Substitutions in a minibinder against an Acidianus DUF99 family protein

The target was a DUF99 family protein from Acidianus: MKIIGIGHEDFEEEGKIAKDFGGVYIGNKLILLEDLMKNEDEVIIIDSLRREGFIVMTVENIYPGIFSYNELENYLLNAKIKGISPRITIVAFSKNYEELVRCFLNCKLSKK

The starting binder was: MPTIREAAVLLVQLVLAERGQNPLASEEYNRHVDDLVDKVEEKFGYSIAEELFMGYEESEKVRNFIKSEVKKL

A model of the two together, with the target as the first chain:
Amino acid sequence: MKIIGIGHEDFEEEGKIAKDFGGVYIGNKLILLEDLMKNEDEVIIIDSLRREGFIVMTVENIYPGIFSYNELENYLLNAKIKGISPRITIVAFSKNYEELVRCFLNCKLSKK
Amino acid sequence: MPTIREAAVLLVQLVLAERGQNPLASEEYNRHVDDLVDKVEEKFGYSIAEELFMGYEESEKVRNFIKSEVKKL
């Protein structure tokens, strides 16, 4: 399982929490996703939400309307065409929901 | 510590996403999430939901309940 943080480096910092869980933060360098997802069974992508709240989604549920999601969908689709298709969960959140997402990641990583 | 309702919302959204039933930015979707969360809270209560969320593998009963409620539609 790999945890990957994304976002616009200067203004969208929520994805940086991935580093606290043994993951990586790649900002907007989405071209790195293919190599990071290679040989993984599950990938969790952590992103910022431009409204108050949080959303959990998969690649099948990504819709146009937020610029970063349009770019993300294209990179994930290209990886799938190349046979790189782990289970992908996308969690996007605003600042007030950081503790919820940290609890989710802790639970996901815990075997005991 | 997140609230039990917040944890239930996350689990409902996870199940809906896995089933391809997450049409973002929809008032209908938001109502559907709230209705499912209400049923989760009614079935499992607040203390059970907190314990199940803290153990991701232990939340299988909650996730299976959500899946069964979705199938009724």

All structures and effects on binding described here were computed, not measured.

Round 1. The starting binder received E6D, L14K, L24F and E57L. In its first helix, E6 had rested against target Y97 and L100, and L14 against target V56. Loop residue L24 had touched target I55, while E57, in the third helix, had no steady partner. Predicted affinity was lower, so the starting binder remained the parent sequence. The variant could not be placed reliably on the target. Putting a charged lysine beside a nonpolar valine may have contributed.

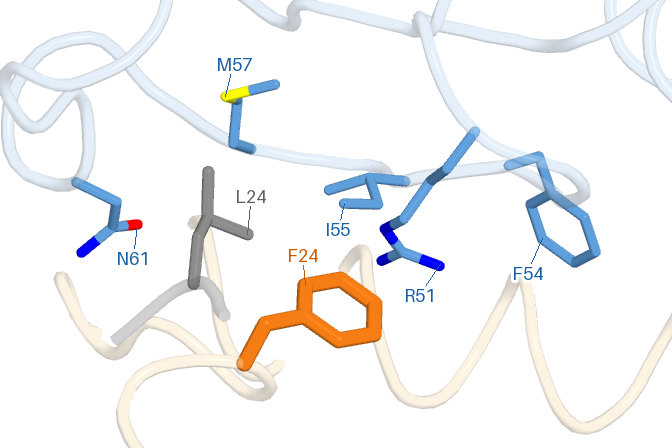
L24F overlaid on the parent's pose near target F54, I55 and M57, with the old side chain gray, the new one orange and target residues blue. Only one of the repeated predictions is pictured each time, with dashes for its possible hydrogen bonds; the text goes by what most predictions agree on, which may be fewer bonds.

Round 2. L10F and Q21V were made together. Binder L10, in the first helix, had lain against target F54, L100 and F104, while loop residue Q21 had grazed target N61. The predicted effect was large and positive, and this variant became the parent sequence. Binder F10 met target F54, V56, V91 and F104, whereas V21 still only brushed target N61. In the binder's third helix, E50 gained target C103, and F53 and M54 gained target C107, although binder P2 lost target C103. The aromatic ring probably filled the hydrophobic patch better than leucine, but neither substitution was tested alone.

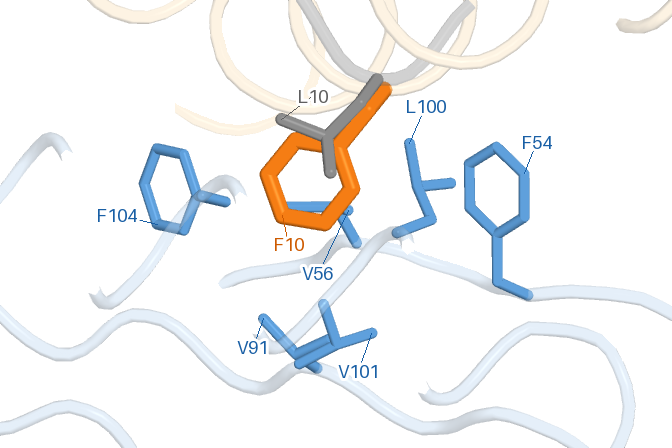
L10F among target F54, V56, V91, L100 and F104.

Round 3. The substitutions were P2G, L11D, N22F and P23L. In the binder's loops, P2 had touched target E99 and L100, N22 target Y63, and P23 target I55. Helical L11 had no lasting contact. Predicted affinity was much lower, and no dependable pose emerged. Removing two prolines may have loosened the loops, and aspartate may have destabilized the first helix.

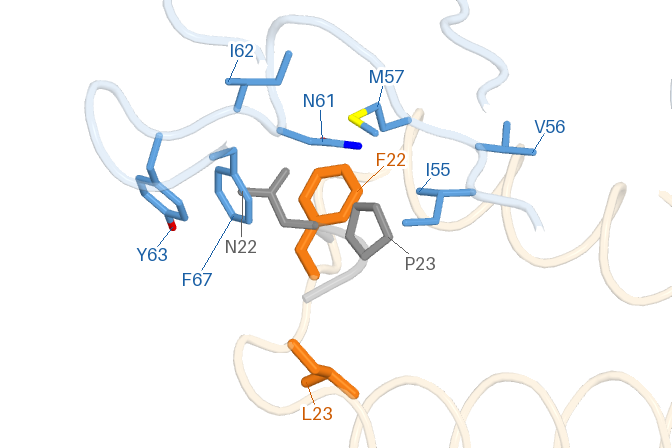
N22F and P23L overlaid on the parent's pose, near target I55, N61 and Y63.

Round 4. V9L, G20L, F53V and E57Y were combined. Binder V9 had touched target F54, and G20 had skimmed target N61. In the third helix, F53 had nestled among target L100, C103, F104 and C107, with E57 against target K108 and K111. The predicted effect was strongly negative, and the binder's placement was uncertain. Valine is probably too short to span the surface that phenylalanine covered, and tyrosine removed a negative charge beside two lysines.

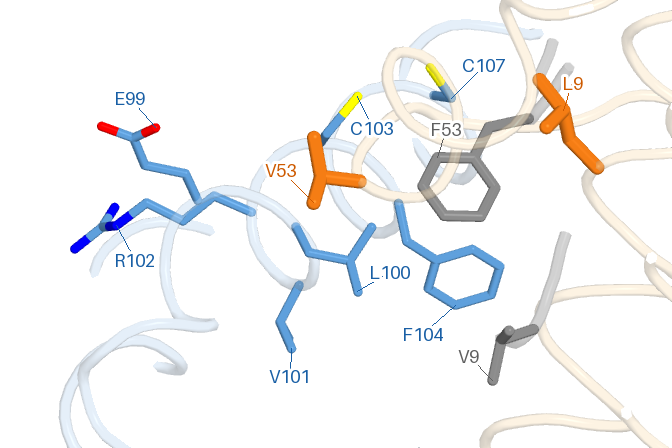
F53V and V9L overlaid on the parent's pose, with target L100, C103, F104 and C107.

Round 5. Two substitutions, N22H and L24E, fell in the loop after the binder's first helix. N22 had leaned on target Y63, while L24 had no steady partner in this parent sequence. Predicted affinity came out far lower. Binder H22 only grazed target Y63, and E24 found no partner. Binder E57 lost target K108, although new contacts appeared, including a hydrogen bond from binder Q13 to the backbone of target F54. These mixed changes did not readily explain so large a drop.

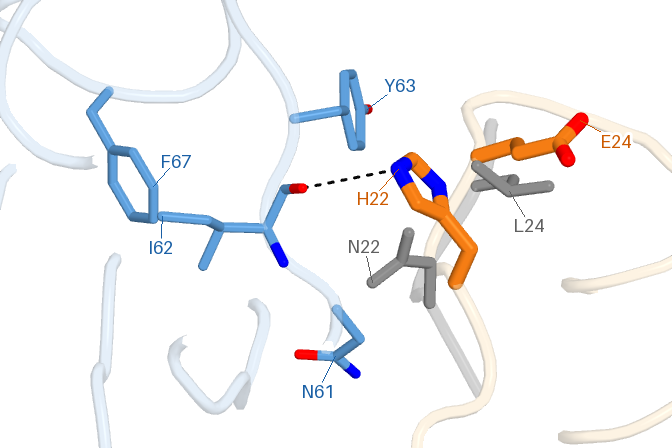
N22H and L24E beside target N61, I62, Y63 and F67.

Round 6. This round introduced P2V, L11D, L14M and E57M. Binder P2 had contacted target E99 and L100, L14 target V56 and F104, and E57 target K108 and K111. Binder L11 had no regular partner. The result was a large negative predicted effect, without a trustworthy pose. As in round 3, the proline was lost and aspartate entered a helix, so a less stable binder was one possible cause.

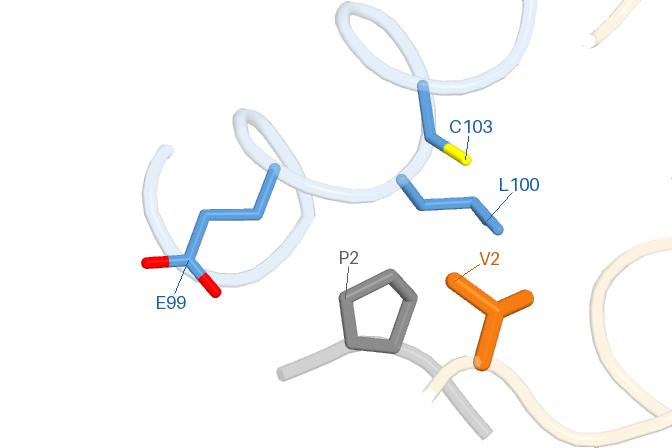
P2V overlaid on the parent's pose, near target E99, L100 and C103.

Round 7. L14F was paired with E50K. Binder L14 had sat against target V56 and F104, and E50 against target C103. The pair gave much lower predicted affinity. Binder F14 kept the leucine's partners and added target T89 and K108, but K50 made no steady contact and the binder shifted. Among other rearrangements, binder F53 lost target F104, and E6 lost target L100. The bulkier ring may have gained its contacts by displacing the rest of the interface.

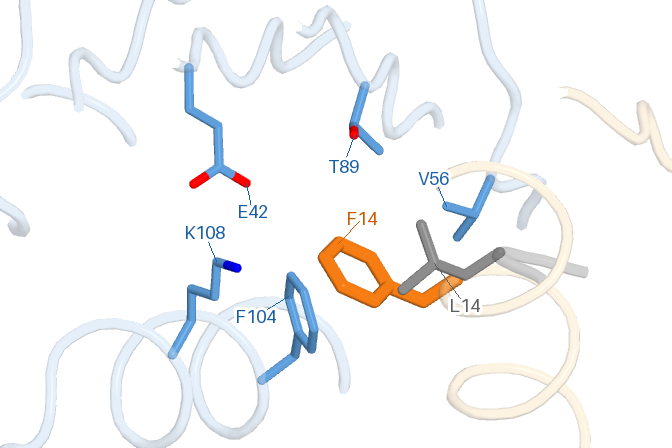
L14F with target V56, T89, F104 and K108.

Round 8. The parent sequence received L11I, Q13N, E50R and E57K. Binder Q13 had lain against target V56 and hydrogen-bonded to its backbone. Binder E50 had touched target C103, E57 target K108 and K111, and L11 nothing consistently. Predicted affinity was far lower, and the complex could not be modelled with confidence. Asparagine may be too short to make the backbone bond, and a lysine at binder position 57 would be expected to repel the target's lysines.

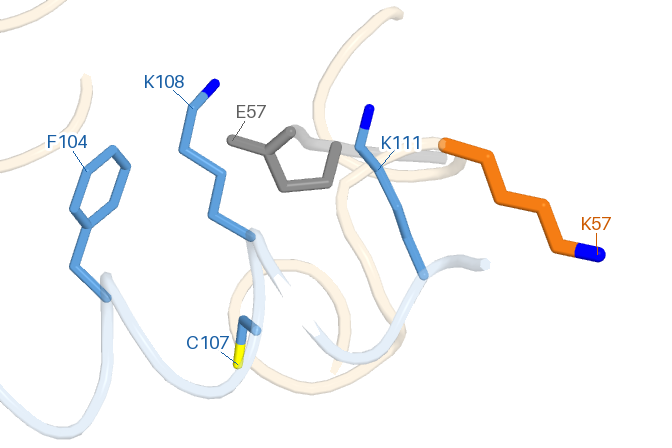
E57K overlaid on the parent's pose, near target C107, K108 and K111.

Round 9. E6R and A49N altered the binder's first and third helices. E6 had rested on target Y97 and L100, and A49 had just reached target C103. The predicted effect was sharply negative. With no reliable pose the cause stayed unclear, though both substitutions added bulk near the target and one reversed a charge.

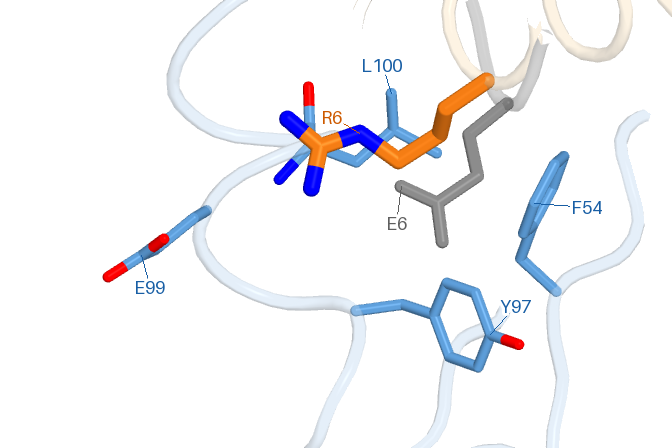
E6R overlaid on the parent's pose, near target Y97, E99 and L100.

Round 10. Q13E and L14F changed neighbors in the binder's first helix. Both old residues had touched target V56, with Q13 bonding to its backbone and L14 also reaching target F104. Much lower predicted affinity followed, and the binding position was unresolved. Charged glutamate lacks glutamine's ability to donate a hydrogen bond, which may have mattered here. The phenylalanine may also have crowded the interface, as suspected in round 7.

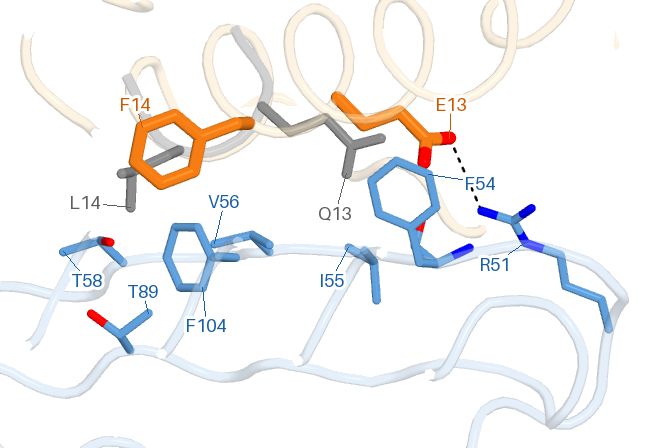
Q13E and L14F near target F54, V56, T89 and F104.

Round 11. E6R was combined with V9A. Binder E6 had contacted target Y97 and L100, and V9 target F54. The predicted effect was negative by a wide margin. Binder R6 kept target Y97 and hydrogen-bonded to the backbone of target N96, but left target L100, while A9 still touched target F54. Target C103 traded binder E50 for P2, and binder E57 lost target K108. The new hydrogen bond apparently did not make up for thinner nonpolar packing.

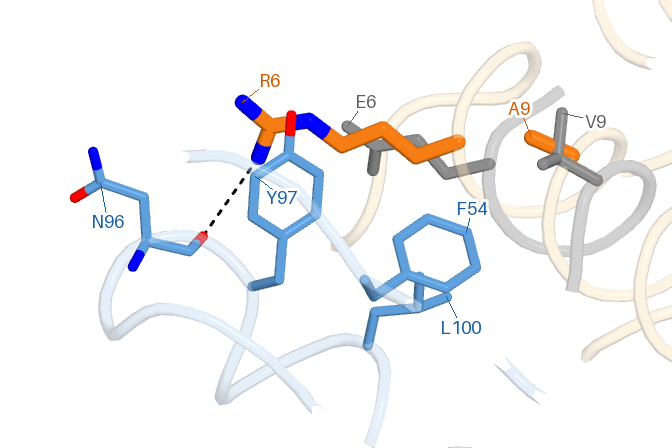
E6R and V9A with target F54, N96, Y97 and L100.

Round 12. The substitutions were V21R, L24F, F53Y and E57Q. Binder V21 had brushed target N61, and L24 had no steady contact. Binder F53 had covered target L100, C103, F104 and C107, with E57 beside target K108 and K111. Predicted affinity was again far lower, and no pose could be trusted. Tyrosine's hydroxyl may have been costly to bury on this nonpolar surface, and glutamine gave up the charge that complemented the lysines.

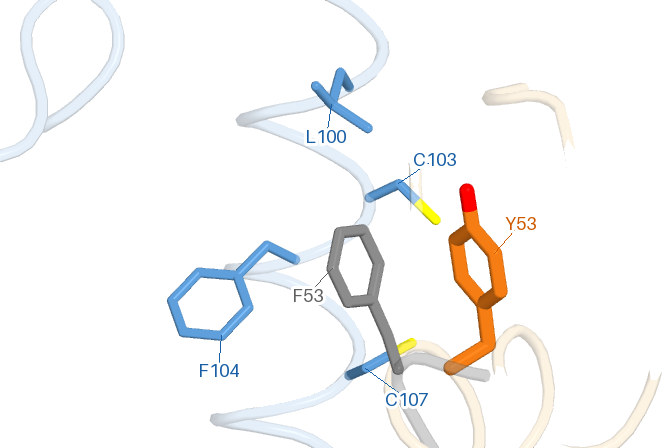
F53Y overlaid on the parent's pose, with target L100, C103, F104 and C107.

Round 13. N22F and L24S were made in the binder's loop, where N22 had touched target Y63 and L24 had lacked a partner. They had a strongly negative predicted effect. Binder F22 settled against target M57 and I66 instead, and S24 stayed unengaged. The binder moved, and its Q13 no longer packed against target V56. The ring may have reached its new hydrophobic site at the expense of the first helix's fit.

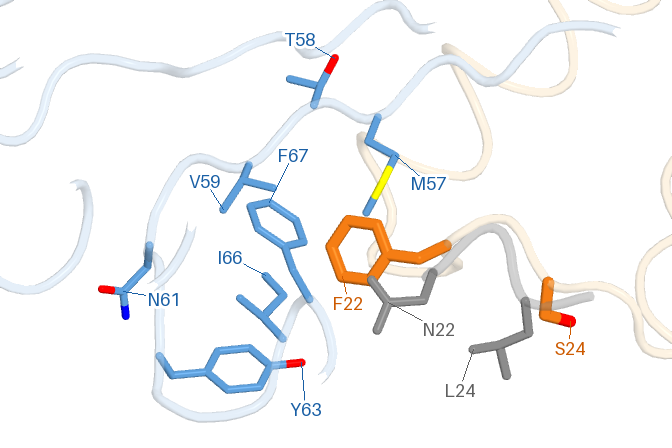
N22F and L24S near target M57, Y63 and I66.

Round 14. The binder's first helix received V9H and A17V. V9 had lain against target F54, and A17 against target M57. Predicted affinity proved much lower. Binder H9 kept target F54, and V17 spread across target V56, M57 and T58. However, binder L14 lost target V56, E50 lost target C103, and F53 lost target L100. Larger side chains at these snug positions may have held other residues away from the target.

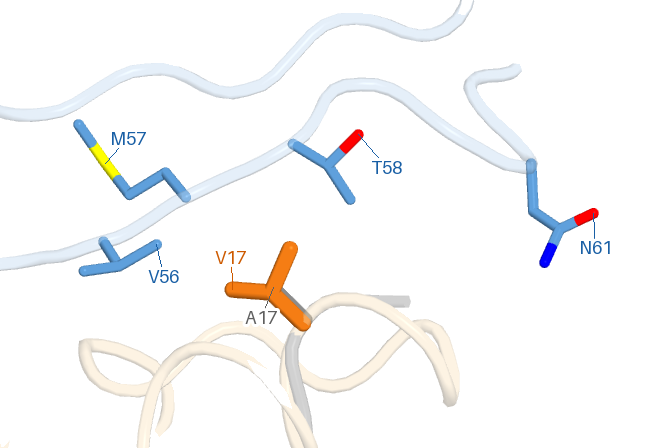
A17V beside target V56, M57 and T58.

Round 15. E6R was tried with L24V. Binder E6 had touched target Y97 and L100, whereas L24 had no lasting contact. The predicted effect was large and negative, with no convincing pose to inspect. Arginine at binder position 6 had now fared poorly with three different companions, which suggested, without isolating it, that it suited this site badly.

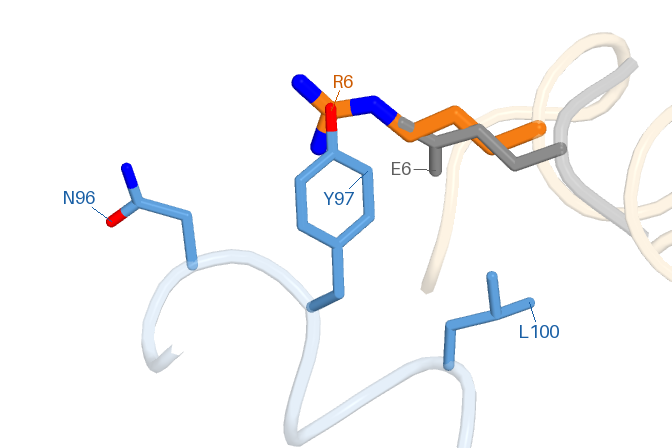
E6R near target N96, Y97 and L100.

Round 16. F53L and E58N changed the binder's third helix. F53 had spanned target L100, C103, F104 and C107, while E58 had no steady partner. The variant had far lower predicted affinity. Of the ring's partners, binder L53 kept only target C103. Binder E6, E50 and E57 also lost contacts, despite gains at P2 and Q13. Hydrophobicity alone seemed insufficient here, probably because leucine lacks the ring's broad surface.

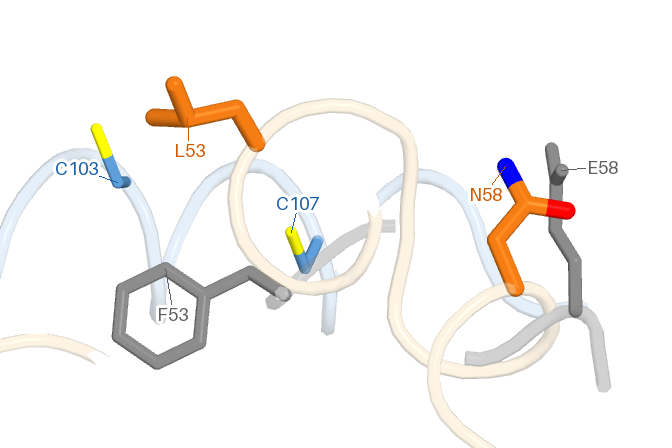
F53L and E58N near target C103 and C107, with the parent binder overlaid on the new pose.

Round 17. N22H, L24E, E41K and I48T were made together. Binder N22 had touched target Y63. Loop residues L24 and I48, and E41 in the second helix, had no steady target contact. Predicted affinity was higher, and this variant became the parent sequence. Binder H22 lay against target N61 and Y63, and the backbone of V21 hydrogen-bonded to target N61, while binder M1 lost its backbone bond to target E99. Binder E24, K41 and T48 stayed unengaged. Since N22H and L24E alone had fared badly in round 5, the difference lay with E41K, I48T or both. They may have adjusted the binder's shape or charge balance, but the contacts did not show how.

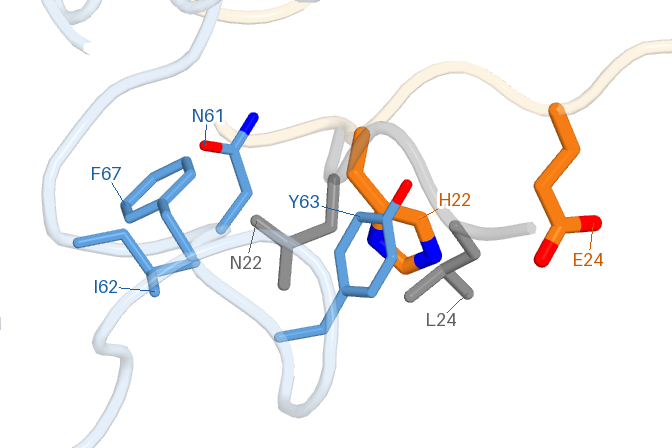
N22H and L24E with target N61, I62, Y63 and F67.

The best design came from round 17. It carried L10F, Q21V, N22H, L24E, E41K and I48T, and had a confidently modelled interface and much higher predicted affinity than the starting binder. Its sequence was: MPTIREAAVFLVQLVLAERGVHPEASEEYNRHVDDLVDKVKEKFGYSTAEELFMGYEESEKVRNFIKSEVKKL

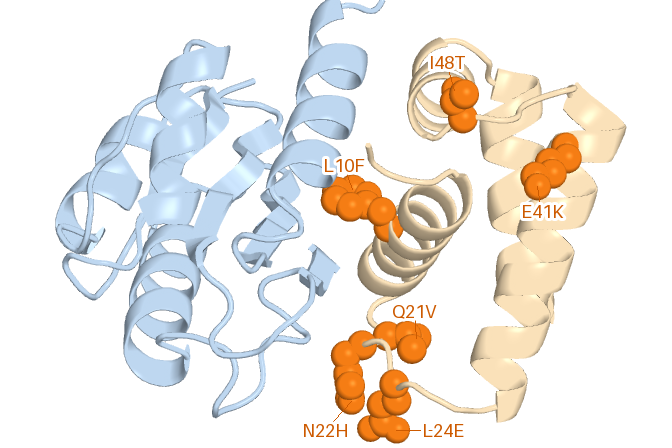
The whole final complex, with the target pale blue, the binder pale orange and side chains that differ from the start as orange spheres.

The predictions favored a binder that covered the target's hydrophobic surface with two phenylalanines: F10 against target F54, V56, V91 and F104, and F53 against target L100, C103, F104 and C107. Around them, they favored small or moderate nonpolar side chains, with binder P2 on target L100, V9 on target F54, L14 on target V56, A17 on target M57 and M54 on target C107.

Polar residues completed the modelled interface. Binder Q13 hydrogen-bonded to the backbone of target V56, and binder E18 and E57 formed salt bridges with target R87 and K108, respectively. Binder E6 and E50 rested on target L100 and C103. In the loop, H22 and the backbone of V21 engaged target N61, an arrangement seen only alongside substitutions away from the interface.

The predictions disfavored variants with smaller or hydroxyl-bearing residues at binder position 53, added bulk at 14 or 17, positive charge at 6, 50 or 57, or replacements for P2, V9, Q13 or E57. Because substitutions always came in groups, these preferences remain inferences. Extra contacts at one position were generally not favored when established packing was lost elsewhere.